# Substitutions in a minibinder against bacterial glutathione peroxidase

The target was a bacterial glutathione peroxidase: MTRVYDFEAQTIQGKTVSLKEFEGKAMLIVNTASACGFTPQFAGLEDLHKEYGDRGLVVLGFPCNQFGAQDSGSNDEISSFCQLNYGVSFPMMAKIEVNGSDAHPLYQWLVKEAPGLLGTKAIKWNFTKFLIGKDGQVLKRYAPTDTPASLAKDIEAALA

The starting design was an 82-residue minibinder: QSKAEYLDEIIEITNRLKAKAGEDVAADLQMFINLFEKLKTSEDKAKIEKILDQAYDFHVELAGMSEEDAELFLYLKRKILQ

This is the structural model for those sequences.
């Protein structure tokens, strides 16, 4: 059975990381944008990282330019934006596609494991979230309108 | 009957949603309004279709667009792209 640890991704600095490095931890995987109505959610994601990071939560941000072209900058520009404006200290990955034939393999798997509303698989907007349990299985998908703070109860359960 | 007039009808739908939306949804609805204005002078049908499809999904899934307005939106999209 495929698990999140079967995938790798590039960091925003260009280094390849196996997600197996996070084995045994819960993970919150989020596609992000730096010029979106939901971009202030970086602050809430950082709050989750600070609250739960030493308790076994990994937050991973994946910049994506597929929704309204709201993240057209280079990886360096995106990294600087996140740090300067929101103090992001959780890992940011290199910009990817999340829908279509060129979608990153991790996202092809995520949408199969946890389809959206009405059974649709495609990612619909920025700041769609996936919670991964400590066993590497997808627990739940959250809409952009689900704030990071609203996930706290589910995160607590995943860490238990 | 023009592309610009059809886009103005989509802007009207979007403004109605924006009027009752929370702050973050309203900001992205305004971004779509700005994009729709720019599409009035675009000849790139693939780009127009992509933006309209994303707006439709956003309006339905995140902005609470009614079933009646969803049907109207799809009609307007077809007229814009023909």
């Amino acid at each position: 059975m495929t698990r999140v640890y079967d995938f790798e991704a590039q960091t925003i600095q260009g280094k390849t990381v196996s997600l197996k490095e996070f084995e045994g931890k819960a993970m919150l995987i989020v596609n992000t944008a730096s010029a979106c109505g939901f971009t202030p959610q970086f602050a809430g994601l950082e709050d989750l990282h600070k609250e739960y990071g030493d308790r076994g939560l990994v937050v991973l941000g994946f910049p994506c330019n597929q929704f309204g072209a709201q993240d057209s900058g280079s990886n360096d520009e995106i990294s600087s934006f996140c740090q300067l404006n929101y103090g992001v200290s959780f890992p940011m990955m290199a910009k990817i596609e999340v829908n279509g034939s060129d979608a990153h393999p991790l996202y092809q798997w995520l949408v199969k494991e946890a389809p959206g509303l009405l059974g649709t698989k495609a990612i619909k907007w920025n700041f769609t979230k996936f919670l991964i349990g400590k066993d590497g299985q997808v627990l739940k998908r959250y809409a952009p309108t689900d704030t990071p703070a609203s996930l706290a109860k589910d995160i607590e359960a995943a860490l238990a | 009957q023009s592309k610009a007039e059809y886009l103005d009808e989509i802007i009207e739908i979007t403004n109605r949603l924006k009027a009752k939306a929370g702050e973050d949804v309203a900001a992205d609805l305004q971004m779509f309004i700005n994009l729709f204005e720019k599409l009035k002078t675009s000849e790139d049908k693939a780009k127009i279709e992509k933006i309209l499809d994303q707006a439709y999904d956003f309006h339905v899934e995140l902005a609470g667009m009614s079933e009646e307005d969803a049907e109207l939106f799809l009609y307007l999209k077809r007229k814009i792209l023909q």

All structures and binding changes here were computed, not measured, and reflect how a structure prediction model rated each variant's interface.

1. The first mutant carried D24→S and A27→Y in the binder's second helix. D24 had rested against target F38, and A27 had only grazed target G37. The pair was predicted to bind much more tightly and became the running best. S24 kept the F38 contact and hydrogen-bonded to the G37 backbone, Y27 lay over target C36 and G37, and binder Q54 now reached target W125. Glycine leaves its backbone exposed, which probably suited both a small hydroxyl and a flat ring, though their contributions could not be separated.

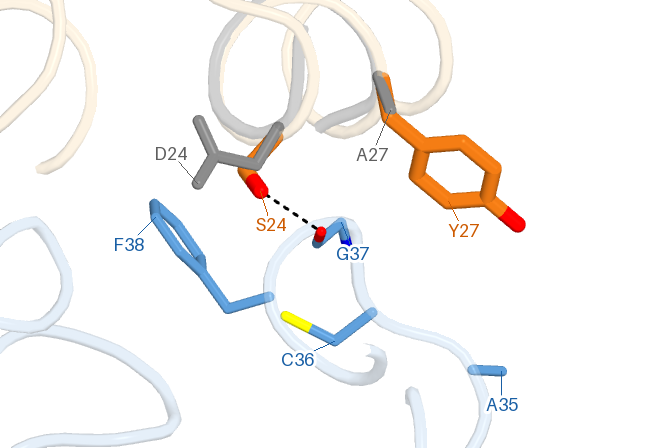
D24→S and A27→Y beside target A35, C36, G37 and F38, with old side chains in gray, new ones in orange and target residues in blue. In every panel, a dashed line is a polar contact in that particular model; only those that persist from model to model count as bonds in the text.

2. S24→E came with M31→F, also in helix 2. S24 had been hydrogen-bonded to target G37, and M31 had touched target G68 and W125 in the starting design. This mutant ranked lower and was set aside. E24 still touched G37 and F38 but made no hydrogen bond, while F31 met G68 and Q70 without reaching W125. Either loss may have outweighed a new contact between binder E61 and target L117.

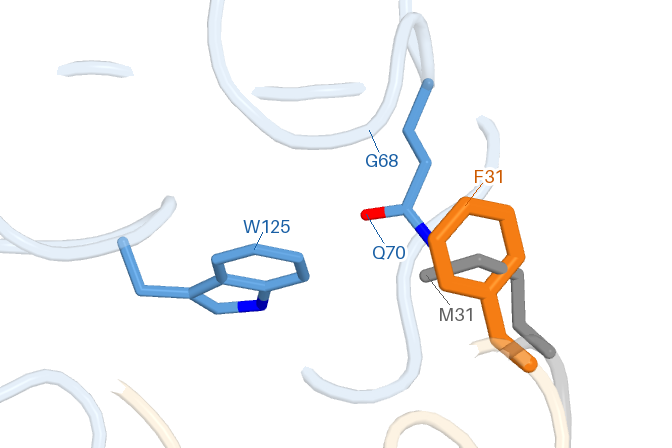
M31→F with target G68, Q70 and W125.

3. Q54→V and E61→D shortened two side chains in helix 3. Q54 had hydrogen-bonded to the backbone of target Q66 and G68 and touched F67 and W125; E61 had leaned on target K124. The mutant came out far behind in the prediction, with no reliable placement on the target. Valine cannot form side-chain hydrogen bonds, a plausible cost, although the shorter reach of aspartate may also have mattered.

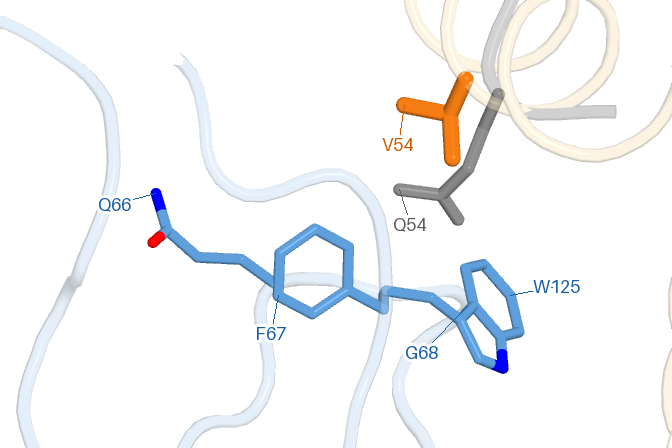
Q54→V with target Q66, F67, G68 and W125.

4. F32→Y and L62→A altered binder residues that both touched target W125, with L62 also meeting P144. Together they were predicted to destabilize the complex severely, and the binding geometry was left uncertain. Alanine may have left a gap beside the tryptophan, or the tyrosine hydroxyl may have fitted poorly in nonpolar surroundings.

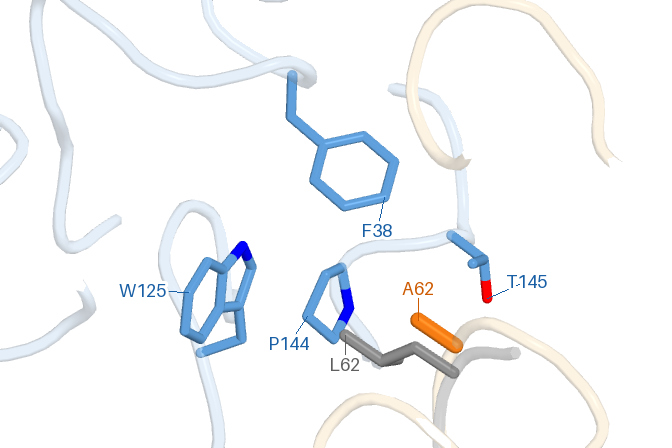
L62→A with target F38, W125, P144 and T145.

5. E61→F and L62→I changed neighbors in helix 3, where E61 had contacted target K124 and L62 had contacted W125 and P144. The substitutions were computed to be favorable and joined the running best. F61 lay against target T120 and K124, and I62 added F38 to the leucine's partners. A ring can cover the nonpolar stem of a lysine, so broader hydrophobic contact from either or both residues was a likely reason.

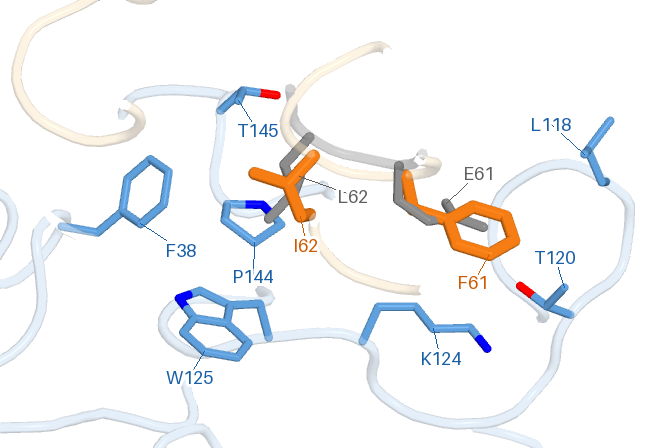
E61→F and L62→I with target F38, L118, T120, K124, W125, P144 and T145.

6. Next came F58→H and I62→V, again in helix 3. F58 had rested on target W125, and I62 on F38, W125 and P144. This mutant ranked higher and took over as the running best. H58 stayed against W125, while V62 kept F38 and W125 but gave up P144. The contacts did not explain the gain; slightly smaller side chains may have fitted more easily around the tryptophan.

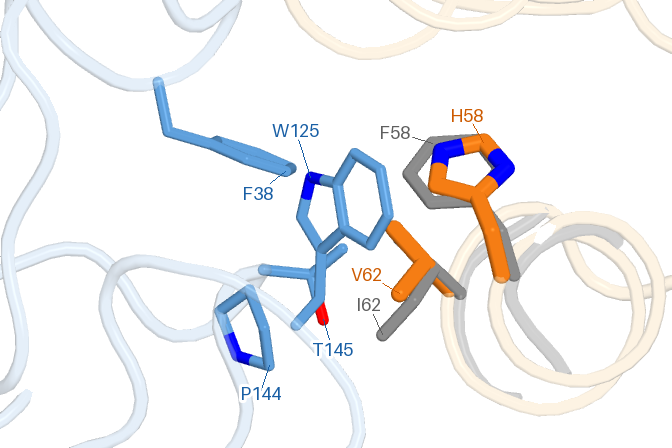
F58→H and I62→V with target F38, W125, P144 and T145.

7. S24→Y and Y27→T replaced the binder serine bonded to target G37 and the tyrosine covering C36 and G37. The mutant was predicted to bind much more weakly, so the running best stood. Y24 touched G37, F38 and P40 but lacked the hydrogen bond, T27 touched only G37, and binder Q54 lost W125. Reaching P40 apparently did not make up for these losses.

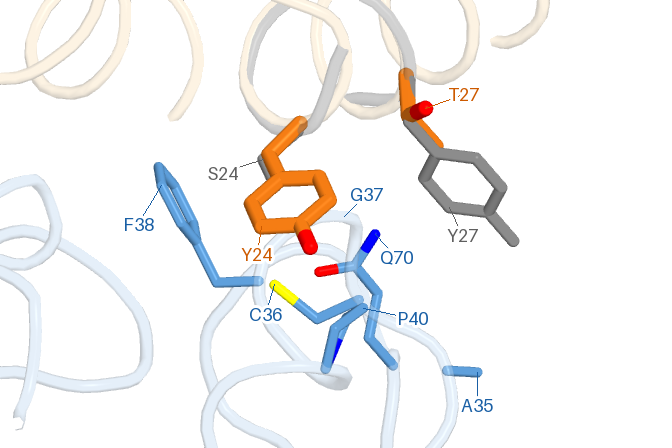
S24→Y and Y27→T with target A35, C36, G37, F38, P40 and Q70.

8. S24→Y was paired this time with Q54→E, changing residues that had hydrogen-bonded to the target backbone, S24 at G37 and Q54 at Q66 and G68. The prediction put this mutant far behind. Y24 again reached P40 without bonding to G37. E54 kept only the bond to G68 and lost F67 and W125, although binder F61 gained target L118. Unlike glutamine, a charged glutamate cannot donate a hydrogen bond, which may explain part of the decline.

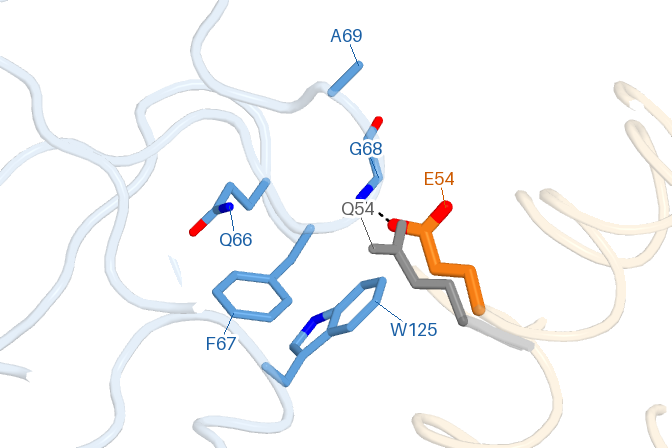
Q54→E with target Q66, F67, G68, A69 and W125.

9. V25→A trimmed a helix 2 residue that touched target F38, and Q54→Y put a ring in place of the amide bonded to target Q66 and G68. The combination ranked far lower, and the model could not settle on a binding mode. Tyrosine probably could not reproduce the amide's hydrogen bonds, and alanine offered F38 less surface.

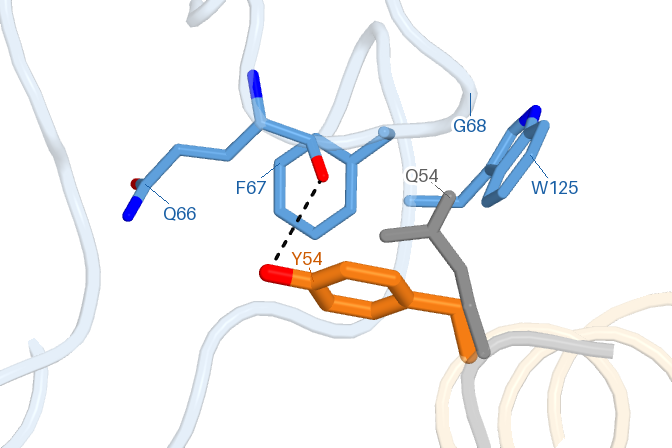
Q54→Y with target Q66, F67, G68 and W125.

10. Y27→W enlarged the binder ring over target C36 and G37, while D57→Y replaced the helix 3 residue that formed a salt bridge with target K124. These substitutions were computed to be highly unfavorable, and no trustworthy complex emerged. Removing the charge partner of K124 was one possible cause and the bulk of tryptophan another, so the result did not rule out other aromatics at position 27.

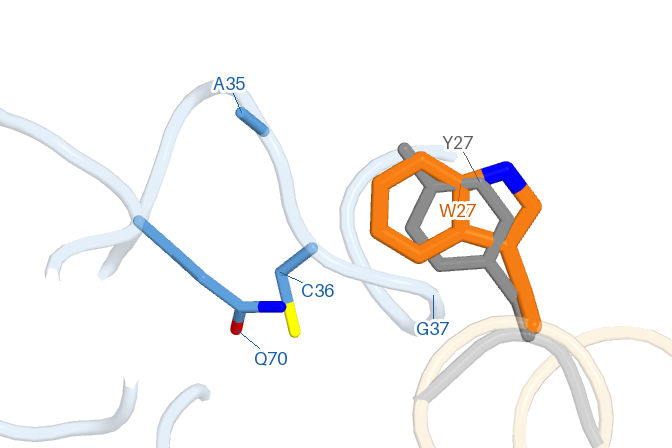
Y27→W with target A35, C36, G37 and Q70.

11. S24→T and D28→T placed threonines a turn apart in helix 2. Both old residues had hydrogen-bonded to the backbone of target G37, and D28 had also bonded to target Q70 and W125. Much weaker binding was predicted, with the binder's position in doubt. Threonine kept a hydroxyl at position 24, but at 28 it was unlikely to satisfy all the partners of a carboxylate.

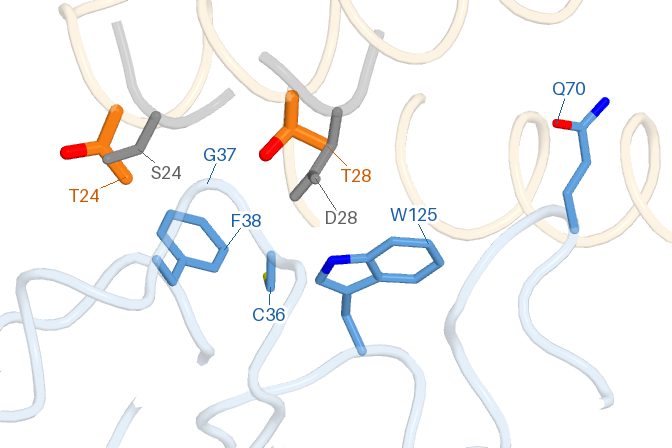
S24→T and D28→T with target C36, G37, F38, Q70 and W125.

12. V25→I lengthened the binder side chain on target F38, and F61→K replaced a ring that in the running best touched target L117, T120 and K124. The mutant ranked far lower and could not be placed with confidence. Lysine would have brought a positive charge close to K124 and removed the ring's flat surface, though crowding by isoleucine could not be excluded.

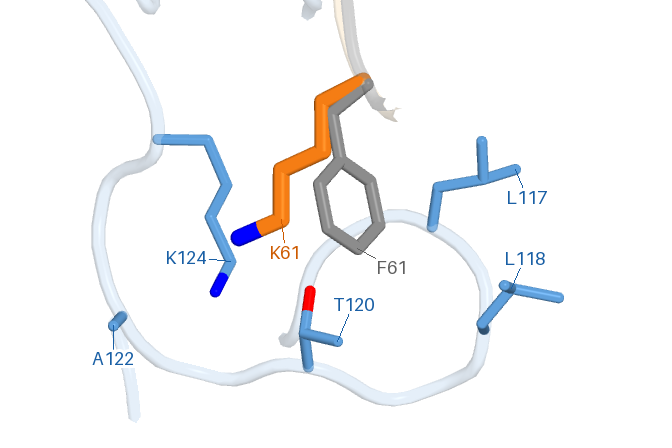
F61→K, laid onto the earlier design's pose, with target L117, L118, T120, A122 and K124.

13. Y27→L was combined with D57→K. Y27 had covered target C36 and G37, and D57 had paired with target K124. The changes were predicted to destabilize the complex greatly, leaving no dependable arrangement to inspect. Reversing the charge probably turned attraction to K124 into repulsion, and leucine may have covered the target loop less well than tyrosine.

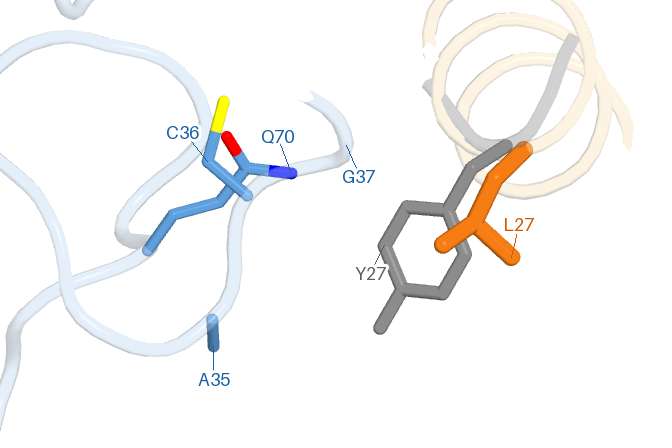
Y27→L, laid onto the earlier design's pose, with target A35, C36, G37 and Q70.

14. D28→K and V62→A changed two of the binder's contacts with target W125. D28 had hydrogen-bonded to it and to G37 and Q70, and V62 had touched it and F38. This mutant came out far behind in the prediction, its orientation unresolved. Lysine cannot accept a hydrogen bond from the tryptophan NH as aspartate can. As in mutant 4, alanine may also have been too small for position 62.

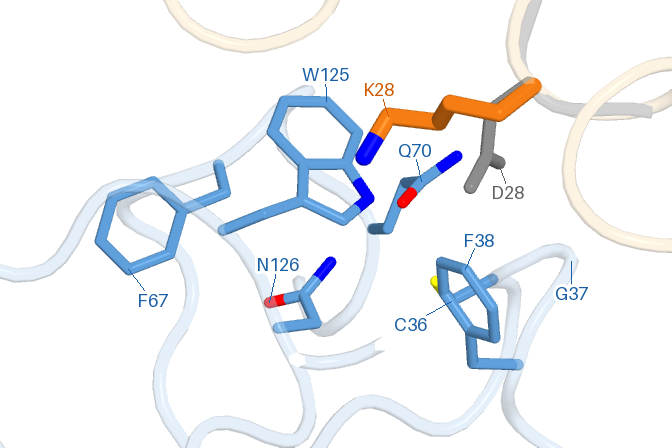
D28→K, laid onto the earlier design's pose, with target C36, G37, F38, F67, Q70, W125 and N126.

15. S24→V and Y27→V put valines where the binder had met target C36, G37 and F38. The computed effect was strongly unfavorable, and the model gave no convincing bound structure. Valine has neither serine's hydroxyl nor tyrosine's reach, and two β-branched residues may also have weakened the helix.

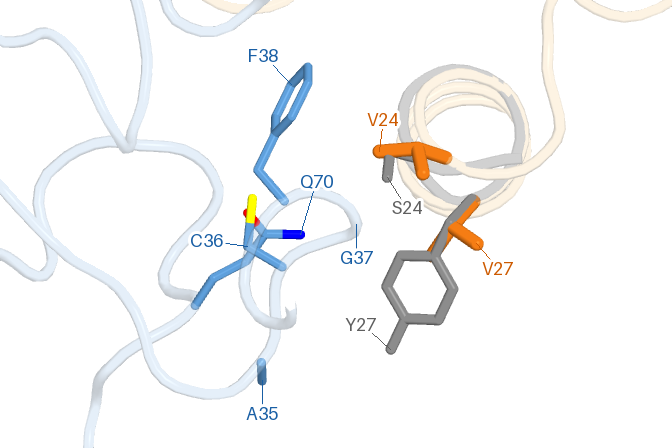
S24→V and Y27→V with target A35, C36, G37, F38 and Q70.

16. Y27→R and D28→N replaced the binder ring on target C36 and G37 and the adjacent carboxylate bonded to G37, Q70 and W125. The pair was predicted to bind far more weakly, with no clear docking position. Asparagine is close to aspartate in shape but trades an acceptor oxygen for a donor group, which may have broken the network. The flexible, charged arginine could equally have been responsible.

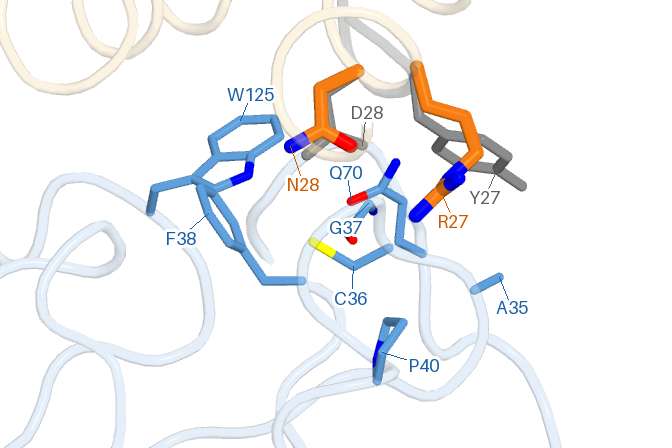
Y27→R and D28→N, laid onto the earlier design's pose, with target A35, C36, G37, F38, P40, Q70 and W125.

17. D28→G removed the binder side chain bonded to target G37, Q70 and W125, and F61→Y added a hydroxyl to the ring against target L117, T120 and K124. The mutant ranked far below the running best, and its placement was unreliable. Glycine seemed the likelier cause, since it gives up those bonds and tends to loosen a helix, but the tyrosine was never tested alone.

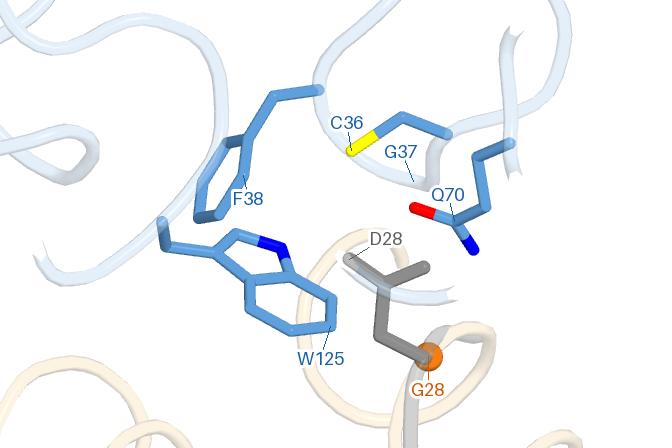
D28→G with target C36, G37, F38, Q70 and W125.

Mutant 6 was the best design overall. It carried D24→S, A27→Y, F58→H, E61→F and L62→V, ranked far higher than the start, and had a confidently predicted interface.

Its sequence was: QSKAEYLDEIIEITNRLKAKAGESVAYDLQMFINLFEKLKTSEDKAKIEKILDQAYDHHVFVAGMSEEDAELFLYLKRKILQ

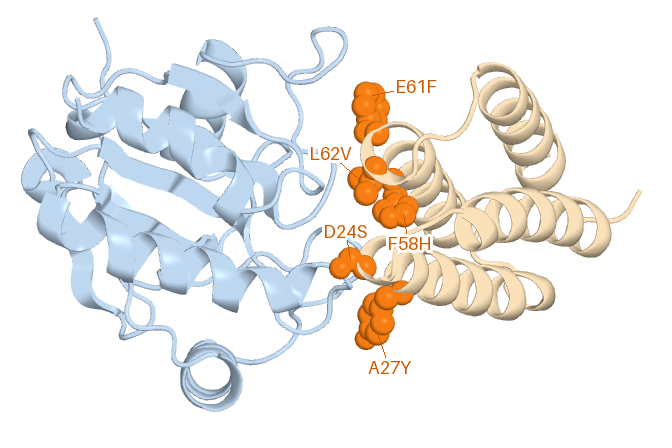
The whole final complex, with the target in pale blue, the binder in pale orange and the side chains that differ from the start as orange spheres.

The predictions favored a binder whose second and third helices surrounded target W125 and hydrogen-bonded to the nearby loops. Binder M31, F32, H58 and V62 lay against the tryptophan, while V25 and V62 met target F38. Position 62 accommodated leucine, isoleucine or valine. At target C36 and G37, the preferred pairing was a small hydrogen-bonding serine at binder position 24 and a tyrosine ring at 27. Beside target L117, T120 and K124, it was phenylalanine at 61.

The favored designs also kept the original polar anchors: the D28 carboxylate for target G37, Q70 and W125, the Q54 amide for the backbone of Q66 and G68, and the negative charge of D57 for K124. Every mutant that replaced one of these ranked far lower. The predictions likewise argued against larger residues at binder position 24, small or non-aromatic ones at 27, alanine at 62, and lysine at 57 or 61, facing target K124. Because substitutions always came in pairs, each of these preferences remained an inference from combined effects.